# Refining a nanobody against a peptidase inhibitor I78 family protein

The target is a peptidase inhibitor I78 family protein from Sphingomonadaceae, or possibly one domain of it. The binding site spans a helix, neighboring strands and their loops.

Target sequence: MRYVATFTLLMLSSCATAQAGDPSNASNEGACRSEQLNQFVGQKADASVGAKMLEVSGARVLRWVAPGMAVTMDFRADRLTVTYDAAYMITQVSCG

Starting nanobody: QVQLVESGGGSVQAGGSLRLSCAASGNIGIIFAMGWFRQGPGKEREGVASIRSYDGRTYYTDSVKGRFTISQDNAKNTIYLQMNSLKPEDTAMYFCAGSSTYATRYDDPSDYDYWGRGTQVTVSS

The two are predicted to dock like this:
């Protein structure tokens, strides 16, 4: 599933004069944003939670990391990496 | 790990129907999609139908549209392929597959990381 959303920063300048940027929804090209991912730590690792994390982060892809699983050491700006424990609870969510 | 077990294959005359089942077990919560692939002798594996687990959206290859229906029963962790109006060219080994990778469409075998052992479907003329 792809979230077609791009967030345009609204620039507000002096004396409440705002330079409103146009919103953009080109989300399938956006970089993964990490600012609001901590809320998912402790949630159950499942596909519906994964879809929410993709929506919040703007990432295009997600990889799950099971206990002891080896992953590539490459960095991908469009990817969520989500680690879970043996009880299937999310322990880490990061971009890369 | 995720395990997938197909059933429901068999022999049928052209025009007949079969229903395939694929039971999933293990850590199935991380599966974004499940699907059916088929492979005839000496041919490459091709996508038949897929379903996204969390919203039920489906995709079908053109040659089966209107004849085949994929569905899921989340209470049983099972997907089905209802195959109607079968033709001799539908003869193949049918494989259930599951994907823990997020994607837009699930018609490419490279999108899938879990595979069943397959069930044979034979359609005689």
């Amino acid at each position: 599933m792809r979230y077609v959303a791009t967030f345009t920063l609204l620039m507000l300048s002096s004396c409440a004069t705002a330079q409103a940027g146009d919103p953009s929804n080109a989300s399938n090209e956006g970089a993964c944003r990490s600012e609001q991912l901590n809320q998912f730590v402790g949630q159950k690792a499942d596909a519906s939670v994964g879809a929410k994390m993709l929506e919040v982060s703007g990432a295009r892809v997600l990889r799950w990391v099971a206990p002891g699983m080896a992953v590539t050491m490459d960095f991908r700006a469009d990817r969520l990496t989500v680690t879970y424990d043996a009880a299937y609870m999310i322990t880490q969510v990061s971009c890369g | 790990q995720v395990q997938l077990v197909e059933s429901g294959g068999g022999s049928v005359q052209a025009g007949g129907s079969l229903r395939l089942s694929c039971a999933a077990s293990g850590n199935i919560g991380i599966i974004f999609a499940m699907g059916w692939f088929r492979q005839g002798p000496g041919k490459e594996r091709e996508g038949v139908a897929s379903i996204r687990s969390y919203d039920g959206r489906t995709y079908y290859t053109d040659s089966v549209k209107g004849r085949f229906t994929i569905s899921q029963d989340n209470a049983k962790n099972t997907i089905y392929l209802q195959m109607n109006s079968l033709k001799p060219e539908d003869t193949a080994m049918y494989f259930c597959a599951g994907s823990s990778t997020y994607a837009t469409r699930y018609d490419d075998p490279s999108d899938y990381d879990y595979w069943g052992r397959g069930t044979q479907v034979t359609v005689s003329s």

Residues are numbered sequentially along each chain, without an antibody scheme. All structures and binding outcomes here come from computation, not measurement.

In the nanobody's CDR1, Asn27 meets target Tyr84 and Tyr88, Gly29 pairs backbones with target Ala47, Ile30 rests on target Ala45 and Trp64, and Phe32 lies between helix and strand. Binder Tyr54 in CDR2 and Tyr102 in CDR3 both touch the helix. Each mutant is built from and compared with the incumbent, the best design so far.

## Ile30Trp/Thr104Tyr

Ile30Trp/Thr104Tyr comes out far behind the starting design in the prediction. Binder Ile30 sits against target Ala45 and Trp64, while binder Thr104 has no lasting partner. The mutant cannot be placed reliably. Tryptophan may be too bulky here, though the two changes are not separated.

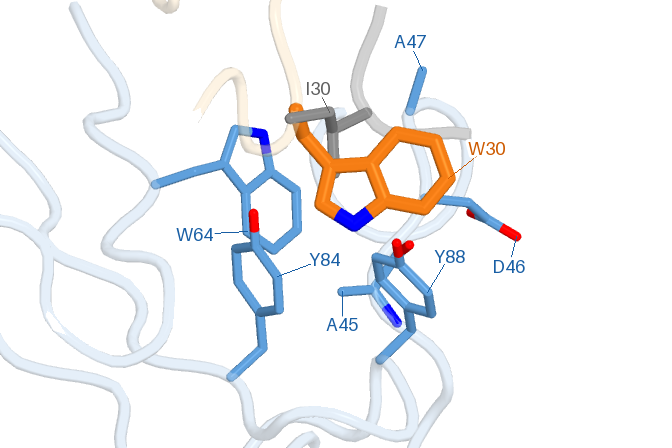
Ile30Trp, with the old side chain in gray, the new in orange and target residues, including Ala45 and Trp64, in blue. The close-ups each come from a single predicted structure, whose polar contacts are dashed; the discussion ignores those that don't recur across predictions.

## Asn27Ile/Tyr54Met

Predicted affinity is much lower with Asn27Ile/Tyr54Met, and no dependable pose emerges. Isoleucine cannot reproduce the side-chain hydrogen bond from binder Asn27 to target Tyr84, and methionine lacks the flat ring that binder Tyr54 lays on target Ser48 and Ala51. Either could matter.

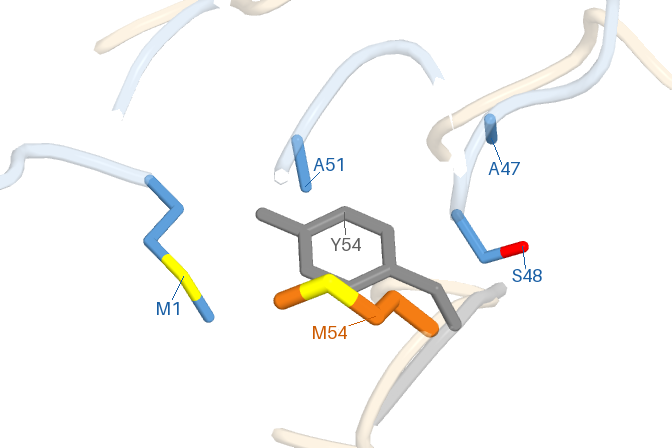
Tyr54Met, overlaid on the earlier pose beside target Ala47, Ser48 and Ala51.

## Asn27Arg/Arg52Asp

Asn27Arg/Arg52Asp is predicted to weaken binding greatly. A long cation replaces the small amide beside target Tyr84 and Tyr88, and a CDR2 charge is reversed. Binder Arg52 has no steady contact to lose and the new pose is uncertain, so the contacts leave the cause open.

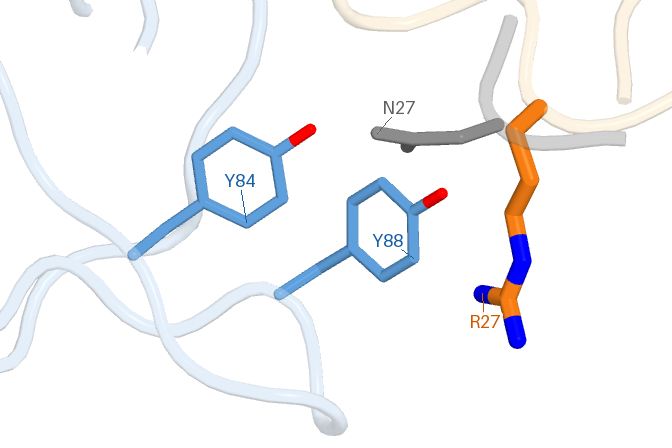
Asn27Arg beside target Tyr84 and Tyr88.

## Gly29Lys/Ile30Leu

Gly29Lys/Ile30Leu is predicted to strengthen binding and becomes the incumbent. Binder Lys29 keeps the main-chain hydrogen bond with target Ala47. Binder Leu30 still touches target Ala45 and Trp64 and now reaches Tyr84 and Tyr88, although two hydrogen bonds disappear: binder position 30 to target Trp64, and binder Asn27 to target Tyr84. Leucine branches farther from the backbone than isoleucine and may fit this aromatic pocket better, but the credit belongs to the pair.

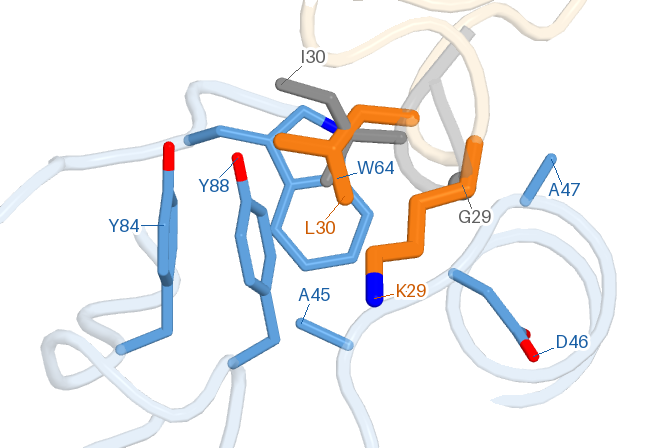
Ile30Leu and Gly29Lys with target Ala45, Ala47, Trp64, Tyr84 and Tyr88.

## Ile31Phe/Thr101Phe

Ile31Phe/Thr101Phe brings a large predicted loss. Binder position 31 only grazes target Ala47 before and after, while binder Phe101 merely brushes target Val61, against which threonine was packed. Two large rings thus add bulk without adding packing.

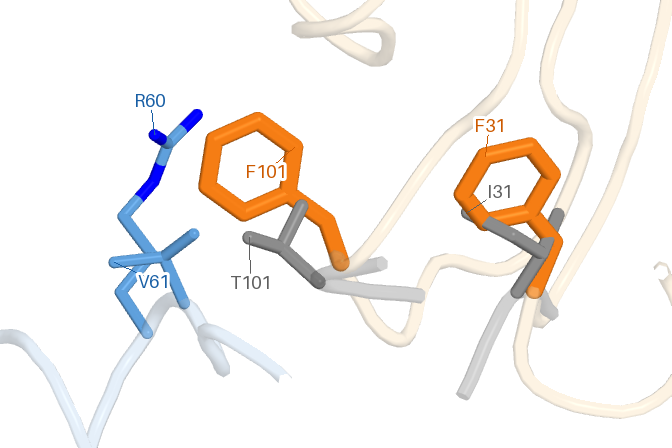
Thr101Phe and Ile31Phe with target Arg60 and Val61, the old binder overlaid on the new pose.

## Ile31Phe/Arg57Lys/Thr101Phe

The prediction puts Ile31Phe/Arg57Lys/Thr101Phe far behind. Binder Phe101 does settle on target Val61, but the pose shifts and binder Tyr54 leaves target Ala51. Binder position 57 stays off the interface. Phe31, common to this mutant and the previous one, may disturb CDR1.

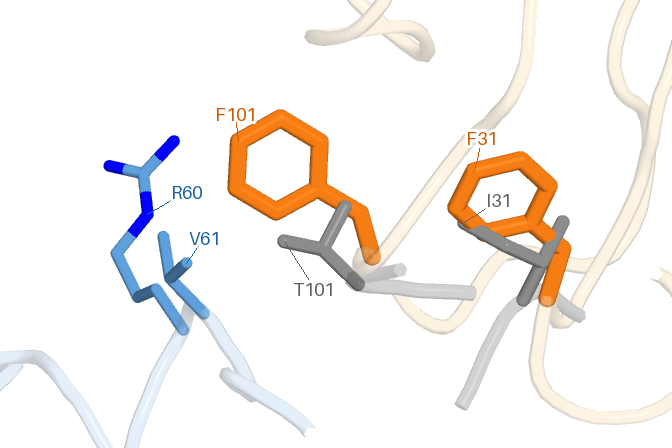
Thr101Phe and Ile31Phe with target Arg60 and Val61, the old binder superposed on this mutant's pose.

## Arg57Lys/Ser99Lys/Thr101Phe

Arg57Lys/Ser99Lys/Thr101Phe leaves predicted affinity about level, so the incumbent stays. Binder Phe101 spreads across target Val61, Leu62 and Arg63. Binder Tyr102 gains packing with target Arg60 and Leu62, plus a main-chain hydrogen bond to the latter. Neither lysine holds a contact. The richer interface does not explain the flat result.

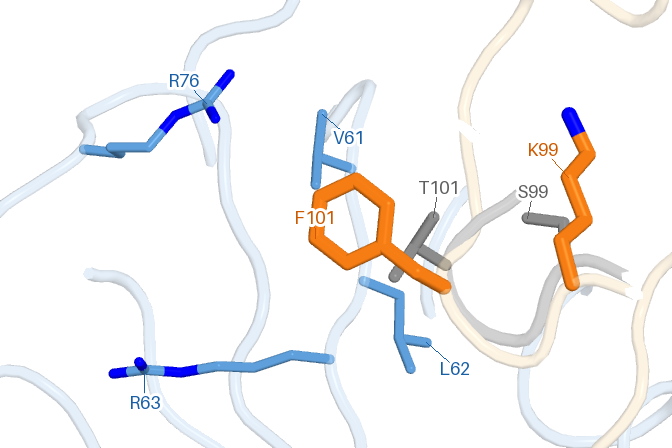
Thr101Phe and Ser99Lys with target Val61, Leu62, Arg63 and Arg76.

## Arg57Lys/Thr104Ala

Arg57Lys/Thr104Ala is predicted to diminish binding. Binder position 104 gives up a glancing touch on target Arg60, binder position 57 remains unengaged, and the pose moves. Such small contact differences say little about the cause.

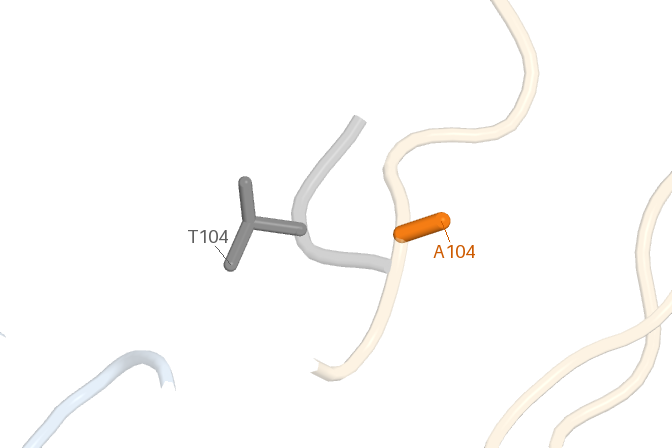
Thr104Ala, with the old binder overlaid on the new pose and no target residue near enough to draw.

## Leu30Glu/Ser53Gly/Tyr102Arg

With Leu30Glu/Ser53Gly/Tyr102Arg, predicted affinity is far lower and the pose is unresolved. Binder Leu30 nestles among target Ala45, Trp64, Tyr84 and Tyr88, where burying a carboxylate is probably costly. The mutant also removes the binder ring resting on target Leu54, and glycine may loosen CDR2.

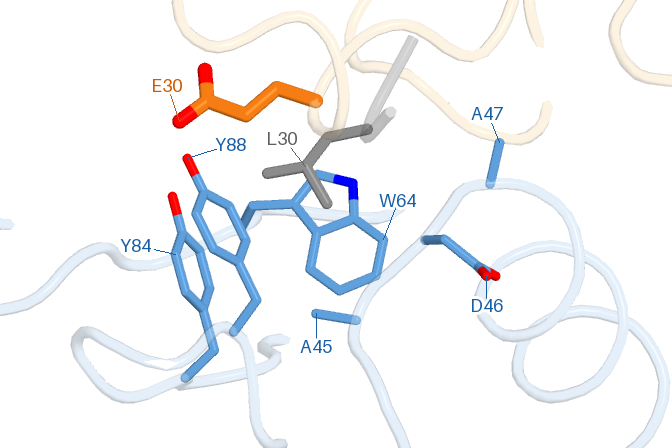
Leu30Glu, overlaid on the earlier pose among target Ala45, Trp64, Tyr84 and Tyr88.

## Leu30Asp/Tyr54Phe/Thr101Ser

Leu30Asp/Tyr54Phe/Thr101Ser gives a steep predicted loss, with no trustworthy pose. Two changes are conservative, trimming a hydroxyl by the target helix and a methyl by target Val61. Aspartate is the likelier culprit, since it brings negative charge to a nonpolar pocket near target Asp46.

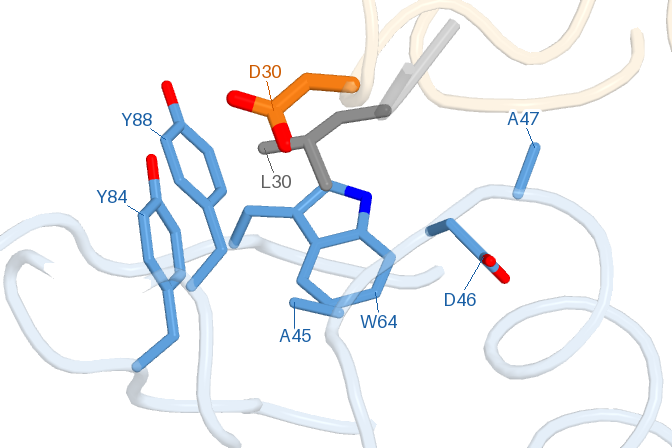
Leu30Asp, overlaid on the earlier pose near target Ala45, Asp46 and Trp64.

## Phe32Arg/Tyr54Phe/Thr101Tyr

Phe32Arg/Tyr54Phe/Thr101Tyr is predicted to weaken binding sharply. In the incumbent, binder Phe32 touches target Ala47, Gly50, Ala51, Leu54, Leu62 and Trp64. This greasy surface offers arginine little in exchange for its surrounding water, which may explain why no convincing complex forms, although the other changes could contribute.

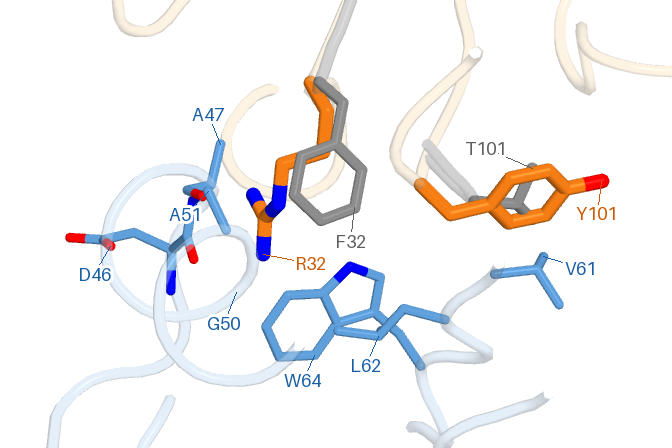
Phe32Arg and Thr101Tyr, overlaid on the earlier pose with target Ala47, Gly50, Val61, Leu62 and Trp64.

## Asn27Arg/Ser100Val

Asn27Arg/Ser100Val comes out behind in the prediction. Binder Arg27 keeps contact with target Tyr88 and adds a hydrogen bond to target Tyr84. Binder Val100, however, loses serine's backbone hydrogen bond to target Trp64 and only skims that residue and Leu62. The lost bond may outweigh the new one.

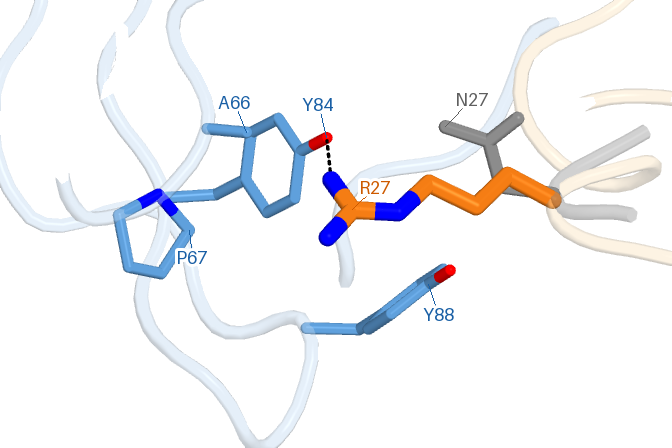
Asn27Arg with target Ala66, Pro67, Tyr84 and Tyr88.

## Leu30Ala/Ile31Leu/Tyr102Ile

For Leu30Ala/Ile31Leu/Tyr102Ile, the predicted loss is large and the placement doubtful. Alanine is probably too short to fill the pocket by target Trp64, while isoleucine replaces the broad ring on target Leu54. Keeping side chains nonpolar seems insufficient without a matching shape.

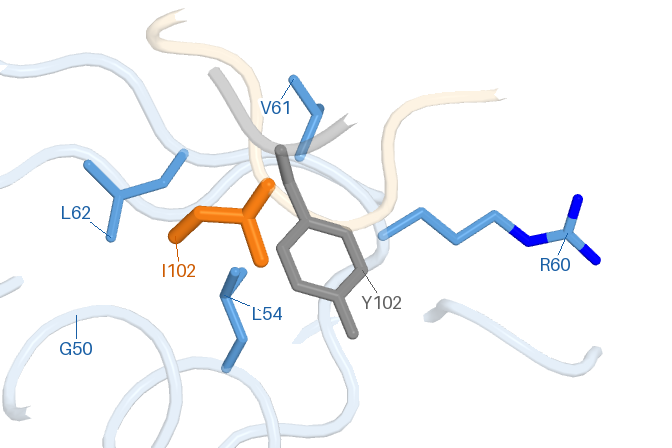
Tyr102Ile, overlaid on the earlier pose beside target Leu54, Arg60 and Leu62.

## Phe32Lys/Thr101Tyr

Predicted affinity falls far lower with Phe32Lys/Thr101Tyr, which finds no reliable pose. Again a cation replaces the binder ring against target Leu62 and Trp64, suggesting that the patch rejects charge. Both such mutants also carry Thr101Tyr, so the blame cannot be assigned cleanly.

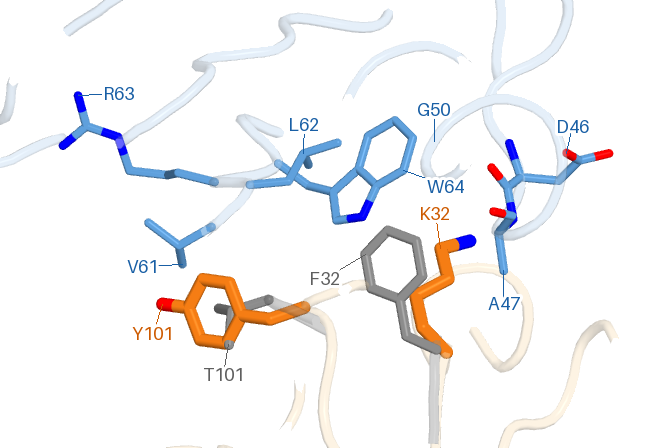
Phe32Lys and Thr101Tyr, overlaid on the earlier pose with target Ala47, Val61, Leu62 and Trp64.

## Phe32Ile/Tyr54Gly

Phe32Ile/Tyr54Gly is predicted to diminish binding severely. It removes two binder rings that together cover target Ala47, Ser48, Gly50 and Ala51, and the pose becomes uncertain. These small residues leave a shallow helix face that plausibly suits flat aromatic side chains.

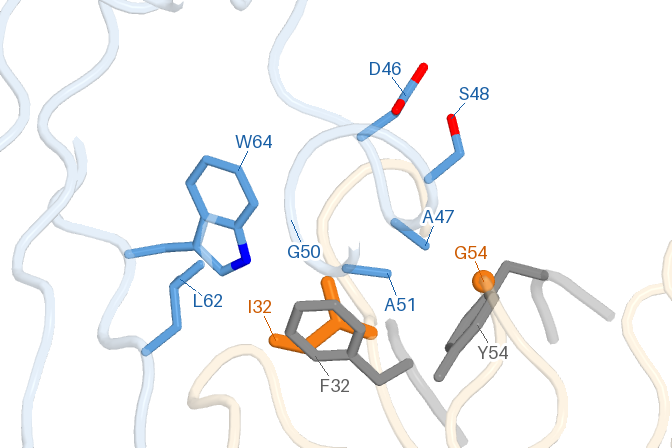
Phe32Ile and Tyr54Gly with target Ala47, Ser48, Gly50, Ala51 and Trp64.

## Leu30Thr/Ser100Ala/Thr101Lys

Leu30Thr/Ser100Ala/Thr101Lys lands far behind in the prediction, without a credible pose. Binder Leu30 and Ser100 both engage target Trp64, so this mutant may undermine two holds on one residue. It also places a charge beside nonpolar target Val61.

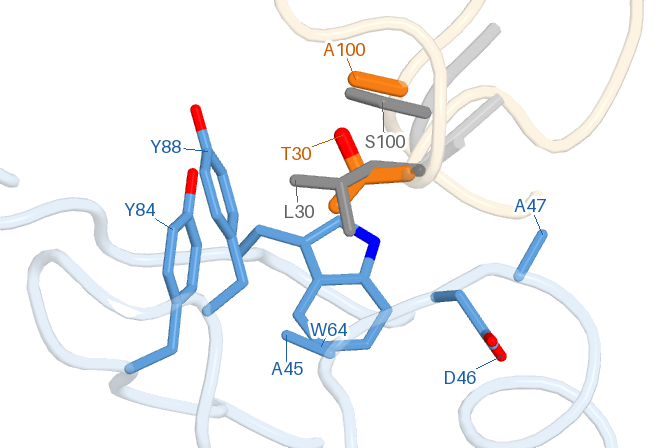
Leu30Thr and Ser100Ala with target Ala45, Trp64, Tyr84 and Tyr88.

## Ser99Lys/Thr101Phe/Thr104Ala

Ser99Lys/Thr101Phe/Thr104Ala yields a predicted gain and becomes the incumbent. Where binder Thr101 met only target Val61, phenylalanine also covers Leu62 and Arg63. Binder Tyr102 adds packing against target Arg60 and Leu62 and pairs backbones with Leu62. Binder Lys99 has no steady partner, and Ala104 just grazes target Arg60.

The ring probably helps seat CDR3 along the strand. Yet the same new contacts bring no predicted gain in Arg57Lys/Ser99Lys/Thr101Phe, so keeping binder Arg57 or introducing Ala104 apparently matters too.

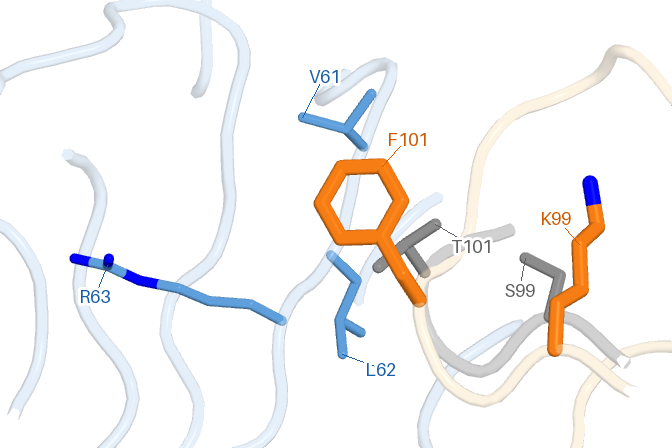
Thr101Phe and Ser99Lys with target Val61, Leu62 and Arg63.

## Tyr54His/Tyr102Thr

Tyr54His/Tyr102Thr has much lower predicted affinity, and its pose is poorly defined. Binder Tyr54 covers target Ala47, Ser48 and Ala51, while binder Tyr102 bridges target Leu54, Arg60 and Leu62. The smaller replacements probably cannot span these surfaces.

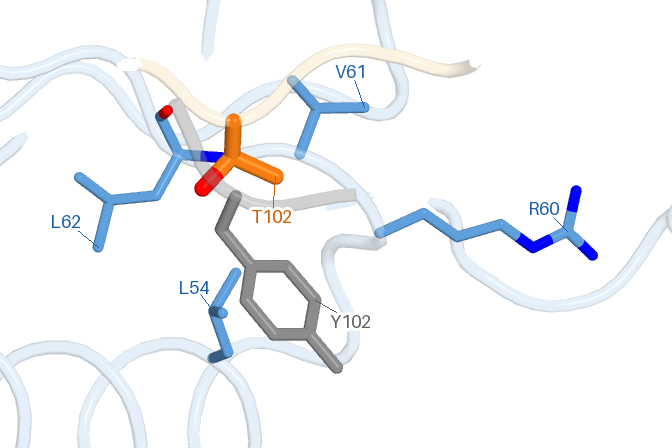
Tyr102Thr with target Leu54, Arg60, Val61 and Leu62.

## Leu30Val/Ser100Gln/Phe101Thr

Leu30Val/Ser100Gln/Phe101Thr produces a heavy predicted loss. Binder Val30 keeps target Ala45 and Trp64 but no longer reaches Tyr84. Binder Gln100 loses the backbone hydrogen bond to target Trp64, and binder Thr101 scarcely meets target Val61 and Leu62. A restored hydrogen bond from binder Asn27 to target Tyr84 apparently cannot offset thinner contact in both loops.

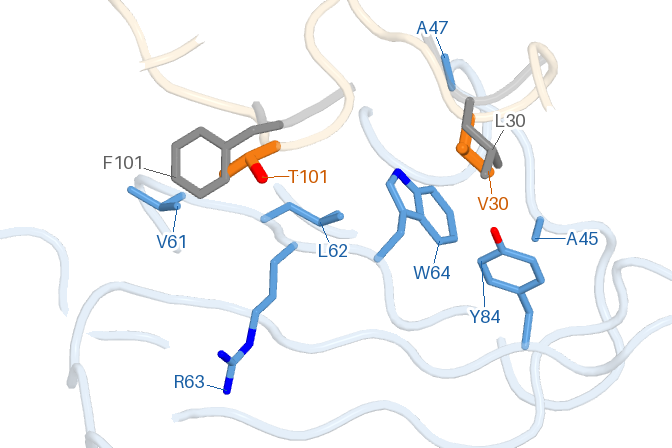
Leu30Val and Phe101Thr with target Ala45, Val61, Leu62, Trp64 and Tyr84.

## The final design and what the target wants

The best design carries Gly29Lys/Ile30Leu/Ser99Lys/Thr101Phe/Thr104Ala. It comes out far ahead of the start in the prediction, with a confidently modelled interface.

Final sequence: QVQLVESGGGSVQAGGSLRLSCAASGNIKLIFAMGWFRQGPGKEREGVASIRSYDGRTYYTDSVKGRFTISQDNAKNTIYLQMNSLKPEDTAMYFCAGKSFYAARYDDPSDYDYWGRGTQVTVSS

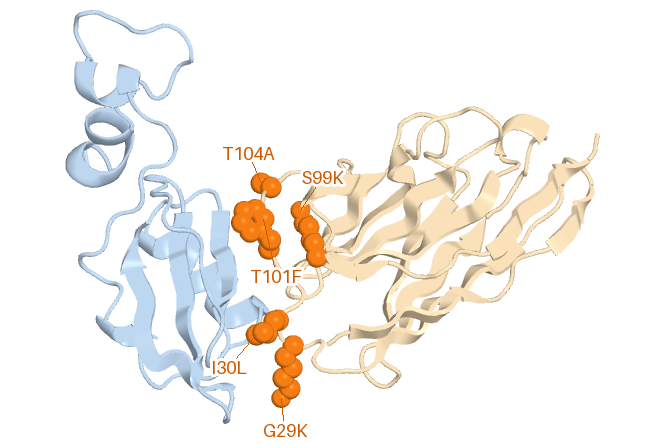
The final complex, with the target in pale blue, the binder in pale orange and the changed side chains as orange spheres.

The predictions favor a largely nonpolar interface secured by backbone hydrogen bonds. In CDR1, they favor leucine at binder position 30, against target Ala45, Trp64 and Tyr84, and phenylalanine at binder position 32, between the helix and target Leu62 and Trp64. In CDR2, they favor tyrosine at position 54 over the helix's small residues.

In CDR3, the preferred set is a small serine at 100, bonded to target Trp64, followed by phenylalanine at 101 and tyrosine at 102 along target Arg60 to Arg63. That broad packing appears only alongside binder Lys99. Binder position 29 bonds to target Ala47 through its backbone, and its lysine lies near the like charge of target Lys44, so the charge itself is not an established benefit.

The predictions argue against charged or smaller residues at binder positions 30 and 32, phenylalanine at 31, larger side chains at 100, and removal of the tyrosine rings at 54 and 102. Because every mutant combines changes, each single-position preference remains an inference.